# Editing a minibinder against an RloB domain-containing protein

The binder covered a largely helical face of an RloB domain-containing protein from Gammaproteobacteria, where exposed hydrophobic side chains lay among polar and positively charged ones. All structures here were computed, and each change in binding reflects how a model judged the predicted interface, with nothing measured.

Target sequence: MARKLTKRALKDRVLLVSEGKKTEQYYFKGLCQHLRISIEIKDINKTSLGSLLEKVIRIVNQAKYEKNPFTQVLFIGDKDNFKHYKQDKQKIQSLNNFHVFFSEPCFEYWLLLHFQPISKPFNSCSELQKSKAFKKYFPDYSKVNADIYVELRDKIVDACNNAENNQNININELVRYLQNIKNQ

Starting design, a minibinder of 69 residues: QELTEAEGRAEFRRHYARIQRLRARARRTGDSLPFLIALNQAPNFLLRYPGPEEEREAKFEILRRLERQ

Predicted structure:
Amino acid sequence: MARKLTKRALKDRVLLVSEGKKTEQYYFKGLCQHLRISIEIKDINKTSLGSLLEKVIRIVNQAKYEKNPFTQVLFIGDKDNFKHYKQDKQKIQSLNNFHVFFSEPCFEYWLLLHFQPISKPFNSCSELQKSKAFKKYFPDYSKVNADIYVELRDKIVDACNNAENNQNININELVRYLQNIKNQ
Amino acid sequence: QELTEAEGRAEFRRHYARIQRLRARARRTGDSLPFLIALNQAPNFLLRYPGPEEEREAKFEILRRLERQ
């Protein structure tokens, strides 16, 4: 009996790029470990989105040459650090399967959303970190806390709810994507 | 839309010509990003290349060499 061979689908291989912040890396490594998913997370410290994209494209191209391409490339971007952010974001999004996620003014905005909604924007990451609200929930805050996800995981549903319809953040969309990656 | 082998070869030649022009521009201007983006697009085509596997592999090696230069 001849069975028709099913063409081998490309295995999902996801690259998550953070812009040089250990907190982001620790958070998403913890989340992925909890979800029992394996994605590649790279922390690439560049001074512009253009040079970050250049480094990432070289990594992505090498994977294609090895016939093991990334099927999704996900950036976590900080609007305040990139002078040509809008144009560079549009350029990234024109590439197949490249996506940009943000938390304004910085990732700590996402962290605070685990505990409360935020109705007023912050002008800088320093202003946010010095705020009464942030100090209330993060009195001994460390950017190198490897357990940051474990400490926050019971609040992740609250964080996603608090991010809904919030113009300063779309990290909740990244979290939803990761939570559903096995349902593909 | 499926491509014949001849159409596939012609499509690769168009990618190659475009990449070569962008490499020359990158050397003149110091801005490599358009060249690297074009190198991102061409391998996507090769993953679905209609020609024989040996020809596809040779074309991947051509692109790999271009990026190293």

The binder's second helix set Leu33, Leu36 and Ile37 against a target patch formed by Leu53, Glu54, Ile57, Arg58 and Leu95. Further along, its Asn40 and Asn44 supplied hydrogen bonds to target Asn61 and Lys64. Its third helix gathered Phe60, Leu63 and Arg64 around target Tyr65 and formed salt bridges with target Arg58 and Lys67.

Each variant was built on, and compared with, the best design so far, called the working design.

## 1. Asn44 to Ser, Leu63 to Met

Changing binder Asn44 to Ser and Leu63 to Met had a negative predicted effect. Locally, little changed: serine kept the hydrogen bond to target Lys64, and methionine still lay against target Tyr65. Elsewhere, binder Phe60 left Tyr65, and binder Glu67 lost its salt bridge to target Arg58 while gaining contact with target Asn61. These indirect losses may explain why the pair was not kept.

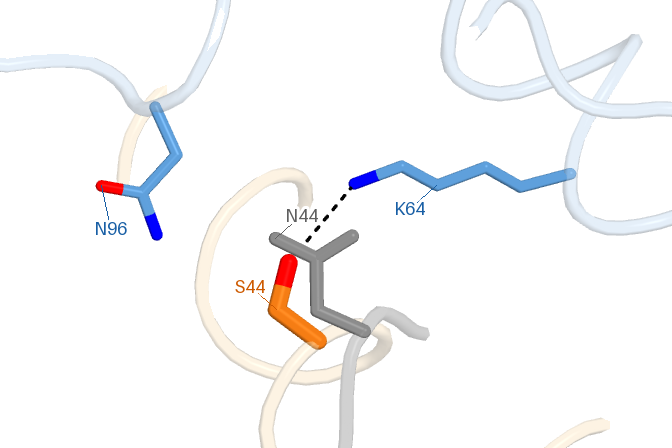
Binder Asn44 to Ser beside target Lys64 and Asn96, with the old side chain gray, the new one orange and target residues blue. Here and below, any dashes link polar atoms that lie close in one sampled model; only those that persist from model to model count as bonds in the text.

## 2. Asn40 to His, Phe60 to Ile

With binder Asn40 changed to His and Phe60 to Ile, the variant performed about the same in silico. Histidine gave up the hydrogen bond to target Asn61, but stayed against Ile57, reached Phe98 and added a side-chain hydrogen bond to Lys64. Isoleucine took over phenylalanine's contact with target Tyr65. Gains and losses may have balanced, and the working design was unchanged.

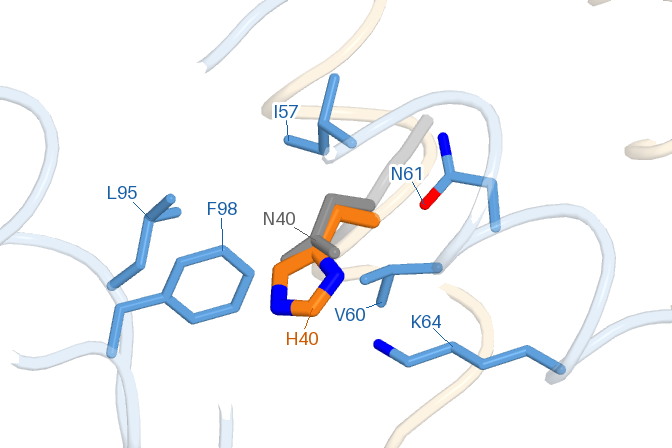
Binder Asn40 to His among target Ile57, Asn61, Lys64 and Phe98.

## 3. Ile37 to Val, Leu39 to Glu

Editing binder Ile37 to Val and Leu39 to Glu gave what was expected to be a weaker binder. The model could not place it reliably, so there were no new contacts to read. Ile37 had rested on target Ile57 and Leu95, while Leu39 had only grazed target Asn61 and Tyr65. Putting a charge at that rim may have been costly, though the edits could not be separated. Both were dropped.

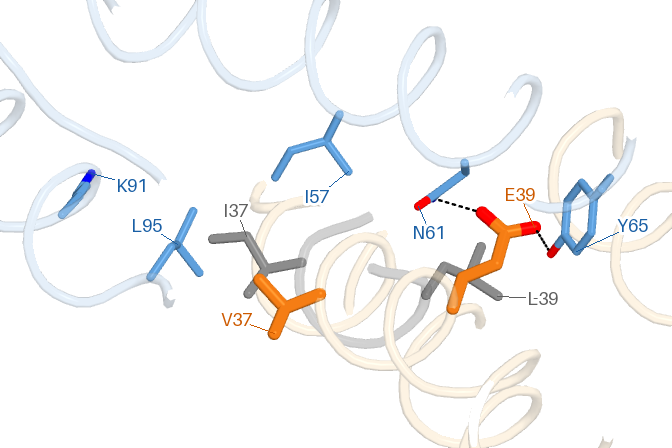
Binder Ile37 to Val and Leu39 to Glu, with target Ile57, Asn61, Tyr65 and Leu95.

## 4. Leu33 to Lys, Phe60 to Gly

The variant carrying binder Leu33 to Lys and Phe60 to Gly underperformed badly in silico and was discarded. No trustworthy binding arrangement emerged. Leu33 had covered target Leu53 and Glu54, and Phe60 had leaned on target Tyr65. Lysine brings a charge to a partly hydrophobic patch, while glycine removes the side chain and tends to loosen helices, so both contact helices may have suffered.

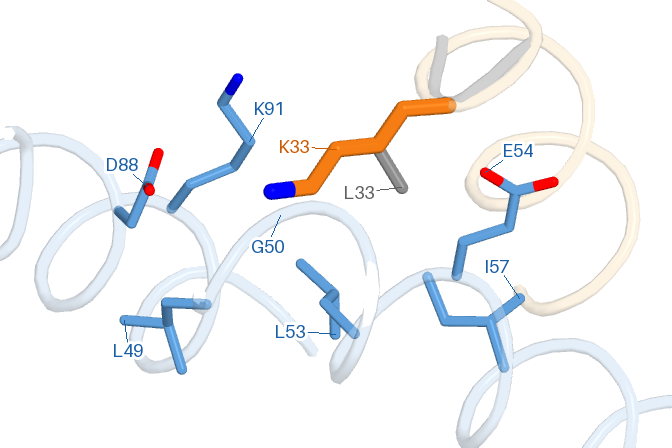
Binder Leu33 to Lys near target Leu53, Glu54 and Lys91, with the variant overlaid on the earlier design's pose.

## 5. Phe60 to Leu, Arg64 to Trp

The predicted effect of binder Phe60 to Leu and Arg64 to Trp was positive. Arginine had touched only target Tyr65, whereas tryptophan spread across both Tyr65 and Lys64. Leu60 made no lasting target contact. The binder shifted, gaining a hydrogen bond from its Ser32 to target Arg58, while its Pro43 and Asn44 let go of target Lys64.

The broad indole ring may have suited the neighboring tyrosine and lysine, although the gain belonged to the pair of edits. This variant became the working design.

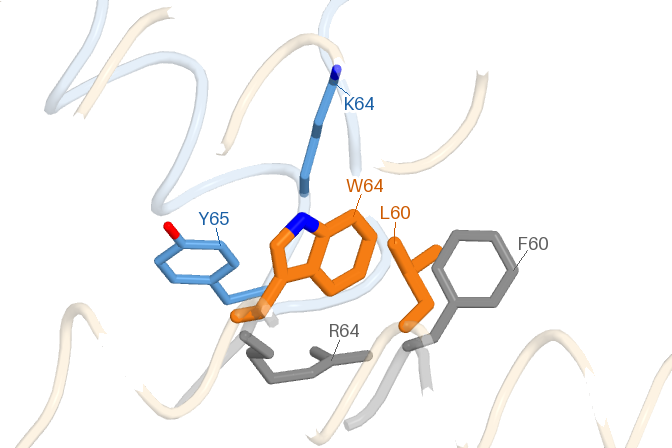
Binder Arg64 to Trp and Phe60 to Leu beside target Lys64 and Tyr65, with the earlier binder overlaid on the variant's pose.

## 6. Ile37 to Glu, Glu61 to Asn

Replacing binder Ile37 with Glu and Glu61 with Asn produced a variant that underperformed in silico. Glu37 formed a salt bridge with target Lys91 and still touched Leu95, but left Ile57. The new asparagine lost glutamate's faint contact with target Lys67. Binder Asn40 traded its backbone hydrogen bond to target Lys64 for bonds to Asn96, and binder Trp64 gained one to Tyr65.

The new polar contacts may have been poor compensation for less hydrophobic cover on target Ile57. Neither edit was retained.

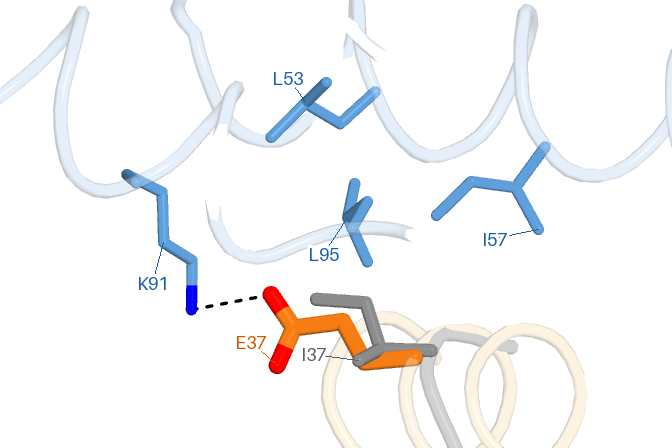
Binder Ile37 to Glu among target Leu53, Ile57, Lys91 and Leu95.

## 7. Leu36 to Asp, Leu39 to Val

Binder Leu36 to Asp and Leu39 to Val had a strongly negative predicted effect and were set aside. The model found no dependable fit. Leu36 had nestled against target Ile57 and Arg58, with its backbone hydrogen-bonded to Asn61. A short, charged aspartate is a poor substitute for such packing, and valine is less suited to helices than leucine. Either could have contributed.

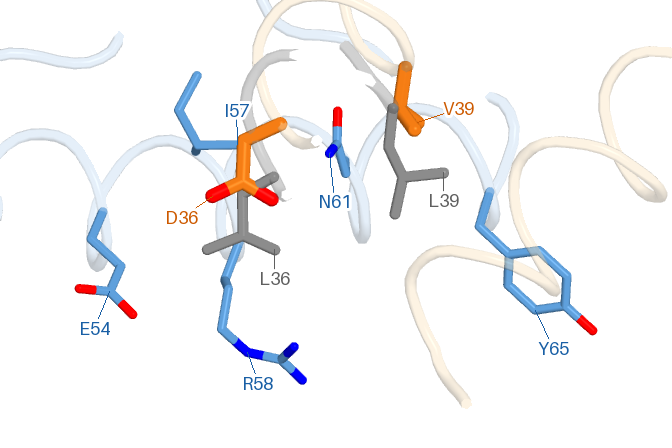
Binder Leu36 to Asp and Leu39 to Val, with target Ile57, Arg58, Asn61 and Tyr65.

## 8. Leu36 to Met, Asn40 to Arg

With binder Leu36 changed to Met and Asn40 to Arg, the design was expected to be a much weaker binder. Its position on the target became uncertain. Both original residues had touched target Ile57 and hydrogen-bonded to Asn61. Methionine preserves hydrophobicity but changes shape, and arginine is a long cation to fit beside target Lys64. Crowding or repulsion was plausible, and the working design stood.

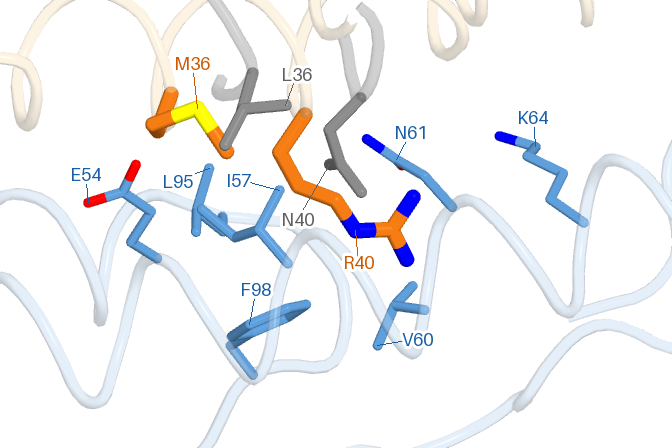
Binder Asn40 to Arg and Leu36 to Met, with target Ile57, Val60, Asn61 and Lys64.

## 9. Ile37 to Val, Trp64 to Lys

The variant with binder Ile37 to Val and Trp64 to Lys outperformed the working design in silico and replaced it. Valine preserved the contacts with target Ile57 and Leu95. The new lysine stayed against target Tyr65 but no longer touched target Lys64.

The binder shifted, losing the bond from its Ser32 to target Arg58, and its N-terminus engaged the target's N-terminal loop. Binder Glu2 formed a salt bridge with target Lys4, while binder Leu3 met target Leu5 through packing and a backbone hydrogen bond. This added surface may explain the gain, though the contacts did not reveal how the edits brought it about. Evidently tryptophan was dispensable, and valine's success here cast suspicion on Glu39 in variant 3.

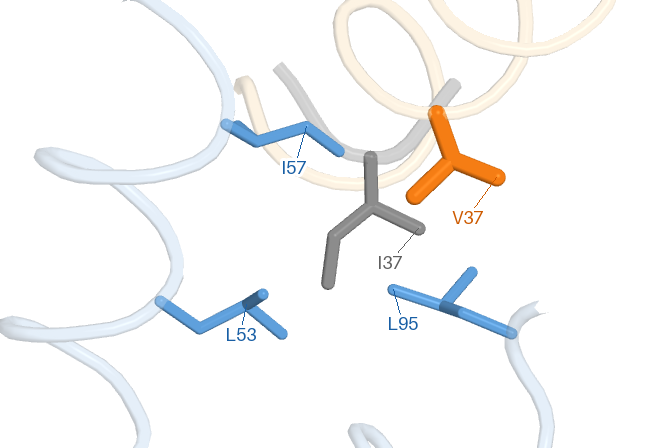
Binder Ile37 to Val beside target Leu53, Ile57 and Leu95.

## 10. Asn40 to Ala, Leu63 to Thr

The predicted effect of binder Asn40 to Ala and Leu63 to Thr was strongly negative. Alanine kept the contact with target Ile57 and the backbone hydrogen bonds, but could not make asparagine's side-chain bonds to target Asn61 and Lys64. Threonine still touched target Tyr65.

The binder moved, picking up contacts with target Glu54, Lys64 and Leu95, while its Thr4 and Glu5 lost packing against the target's N-terminal loop. Losses at both sites probably outweighed those gains, and the pair was rejected.

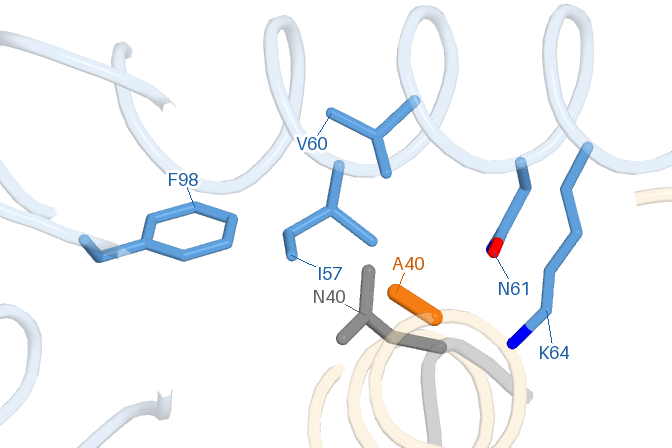
Binder Asn40 to Ala among target Ile57, Asn61, Lys64 and Phe98.

## 11. Leu39 to Val, Arg48 to Glu

Changing binder Leu39 to Val and Arg48 to Glu made the design underperform by a wide margin in silico. No reliable complex was predicted, and the edits went no further. Arg48 had sat near the like charge of target Lys7, so reversing it might seem attractive. However, it had also lain against target Leu10 and shared a backbone hydrogen bond with Arg8. Disturbing those contacts may have mattered, but the accompanying Val39 prevented a verdict on the charge reversal.

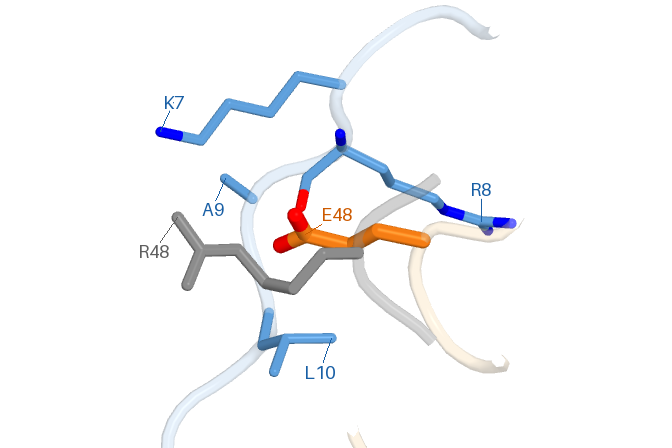
Binder Arg48 to Glu near target Lys7, Arg8 and Leu10, with the variant overlaid on the earlier design's pose.

## 12. Leu39 to Lys, Glu67 to Asp

Binder Leu39 to Lys and Glu67 to Asp yielded what was expected to be a weaker binder. Lys39 gained packing and a backbone hydrogen bond with target Tyr65. Asp67, however, lost glutamate's salt bridge to target Arg58 and its hydrogen bonds to Asn61 and Tyr65. Aspartate has the same charge but is a carbon shorter, and probably lacked the reach.

The binder also shifted, touching target Lys91 while its Glu2 and Leu3 released the target's N-terminal loop. The working design was retained.

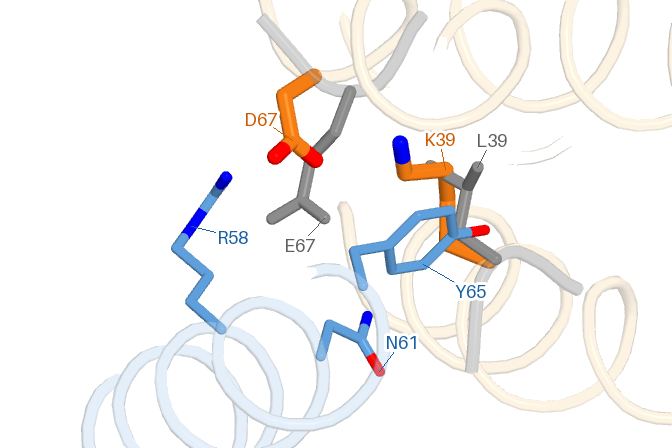
Binder Glu67 to Asp and Leu39 to Lys, with target Arg58, Asn61 and Tyr65.

## 13. Phe35 to Leu, Asn44 to Ser

Together, binder Phe35 to Leu and Asn44 to Ser had a large negative predicted effect and were not adopted. Neither residue at position 35 held a target contact, and serine again preserved the hydrogen bond to target Lys64. Elsewhere, binder Leu3, Leu36 and Leu60 lost interactions with target Leu5, Asn61 and Tyr65, respectively, as other contacts formed. The edited sites did not explain so large a drop, though Phe35 may have supported the binder's own fold.

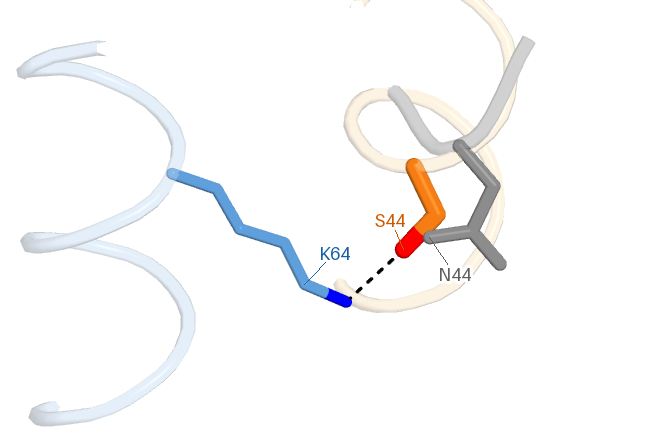
Binder Asn44 to Ser beside target Lys64.

## 14. Arg13 to Ala, Leu39 to Val

The variant with binder Arg13 to Ala and Leu39 to Val greatly underperformed in silico and was abandoned. The model could not settle on a placement. Arg13, in the first helix, had made no persistent target contact, and Leu39 had only brushed target Asn61 and Tyr65. Yet Val39 had now accompanied this result with three different partner edits. That pattern suggested that its branching near the backbone disturbed the second helix or its packing, although it was never tested alone.

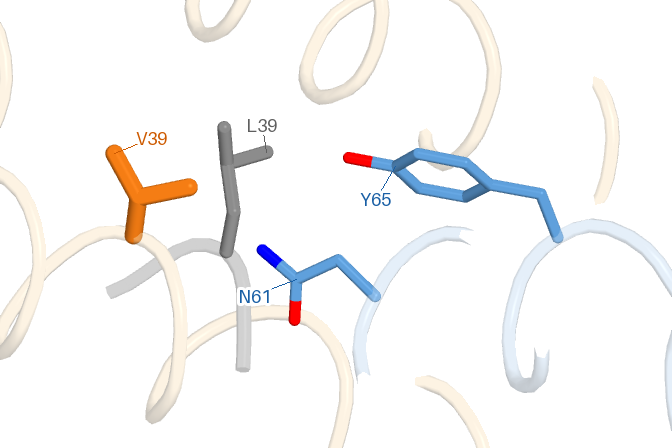
Binder Leu39 to Val near target Asn61 and Tyr65.

## 15. Gln1 to Met, Leu47 to Ser

With binder Gln1 changed to Met and Leu47 to Ser, a much weaker binder was expected. Position 1 stayed free of the target. Leu47 had fitted against target Lys64, Lys67 and Pro69, and the small, polar serine kept none of those contacts.

The binder shifted, gaining a salt bridge from its Asp31 to target Lys91 but losing the hold of its Glu2 and Leu3 on the target's N-terminal loop. Removing leucine's hydrophobic bulk was the likelier cause, and both edits were dropped.

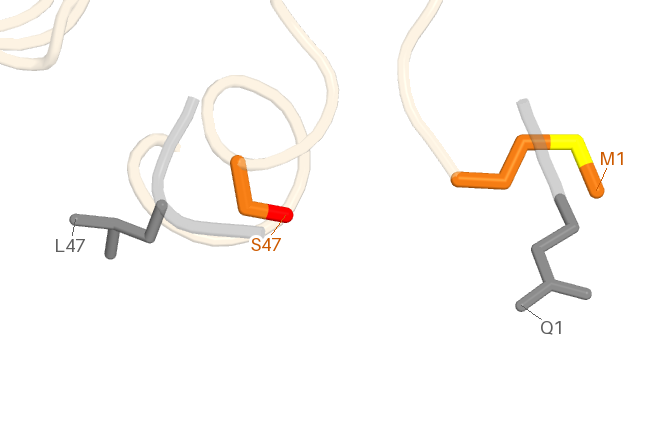
Binder Leu47 to Ser and Gln1 to Met, with the earlier binder overlaid on the variant's pose and no target residue near enough to draw.

## The final design and what the target favors

Variant 9 was the best design overall. It differed from the start by Ile37 to Val, Phe60 to Leu and Arg64 to Lys, the last by way of tryptophan. It far outperformed the starting design in silico, and its interface was predicted with confidence.

Final design: QELTEAEGRAEFRRHYARIQRLRARARRTGDSLPFLVALNQAPNFLLRYPGPEEEREAKLEILKRLERQ

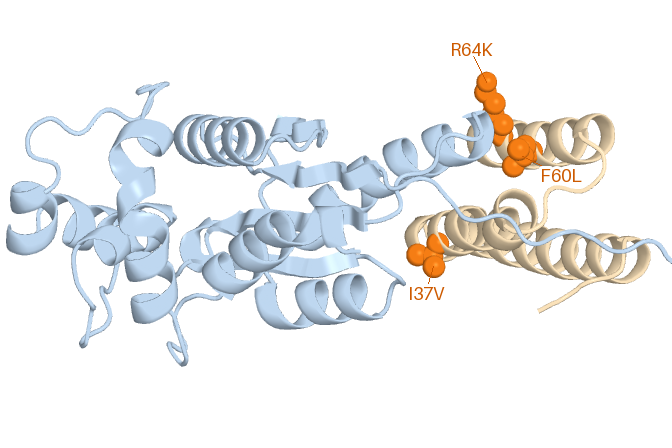
The whole final complex, with the target pale blue, the binder pale orange and side chains that differ from the start shown as orange spheres.

Because edits came in pairs, preferences at single positions remain inferences. On the binder's second helix, the predictions favored aliphatic side chains: Leu33 on target Leu53, Leu36 and Val37 around target Ile57, and Leu47 against target Lys64, Lys67 and Pro69. Position 40 seemed to need a modestly sized hydrogen-bonding residue facing target Asn61 and Lys64, with asparagine retained and histidine tolerated.

On the third helix, the predictions favored surrounding target Tyr65 with Leu60, Leu63 and Lys64, with no need for an aromatic ring. Glutamates at binder positions 53 and 57 paired with target Lys67, and Glu67 had the length to reach target Arg58. The best design also held the target's N-terminal loop through binder residues 2 to 5 and 48 to 50.

The predictions argued against placing charged or small polar residues at the aliphatic positions, using alanine or arginine at 40, or shortening Asn44 or Glu67. They also favored leaving binder Leu39 alone, even though it made so little contact with the target.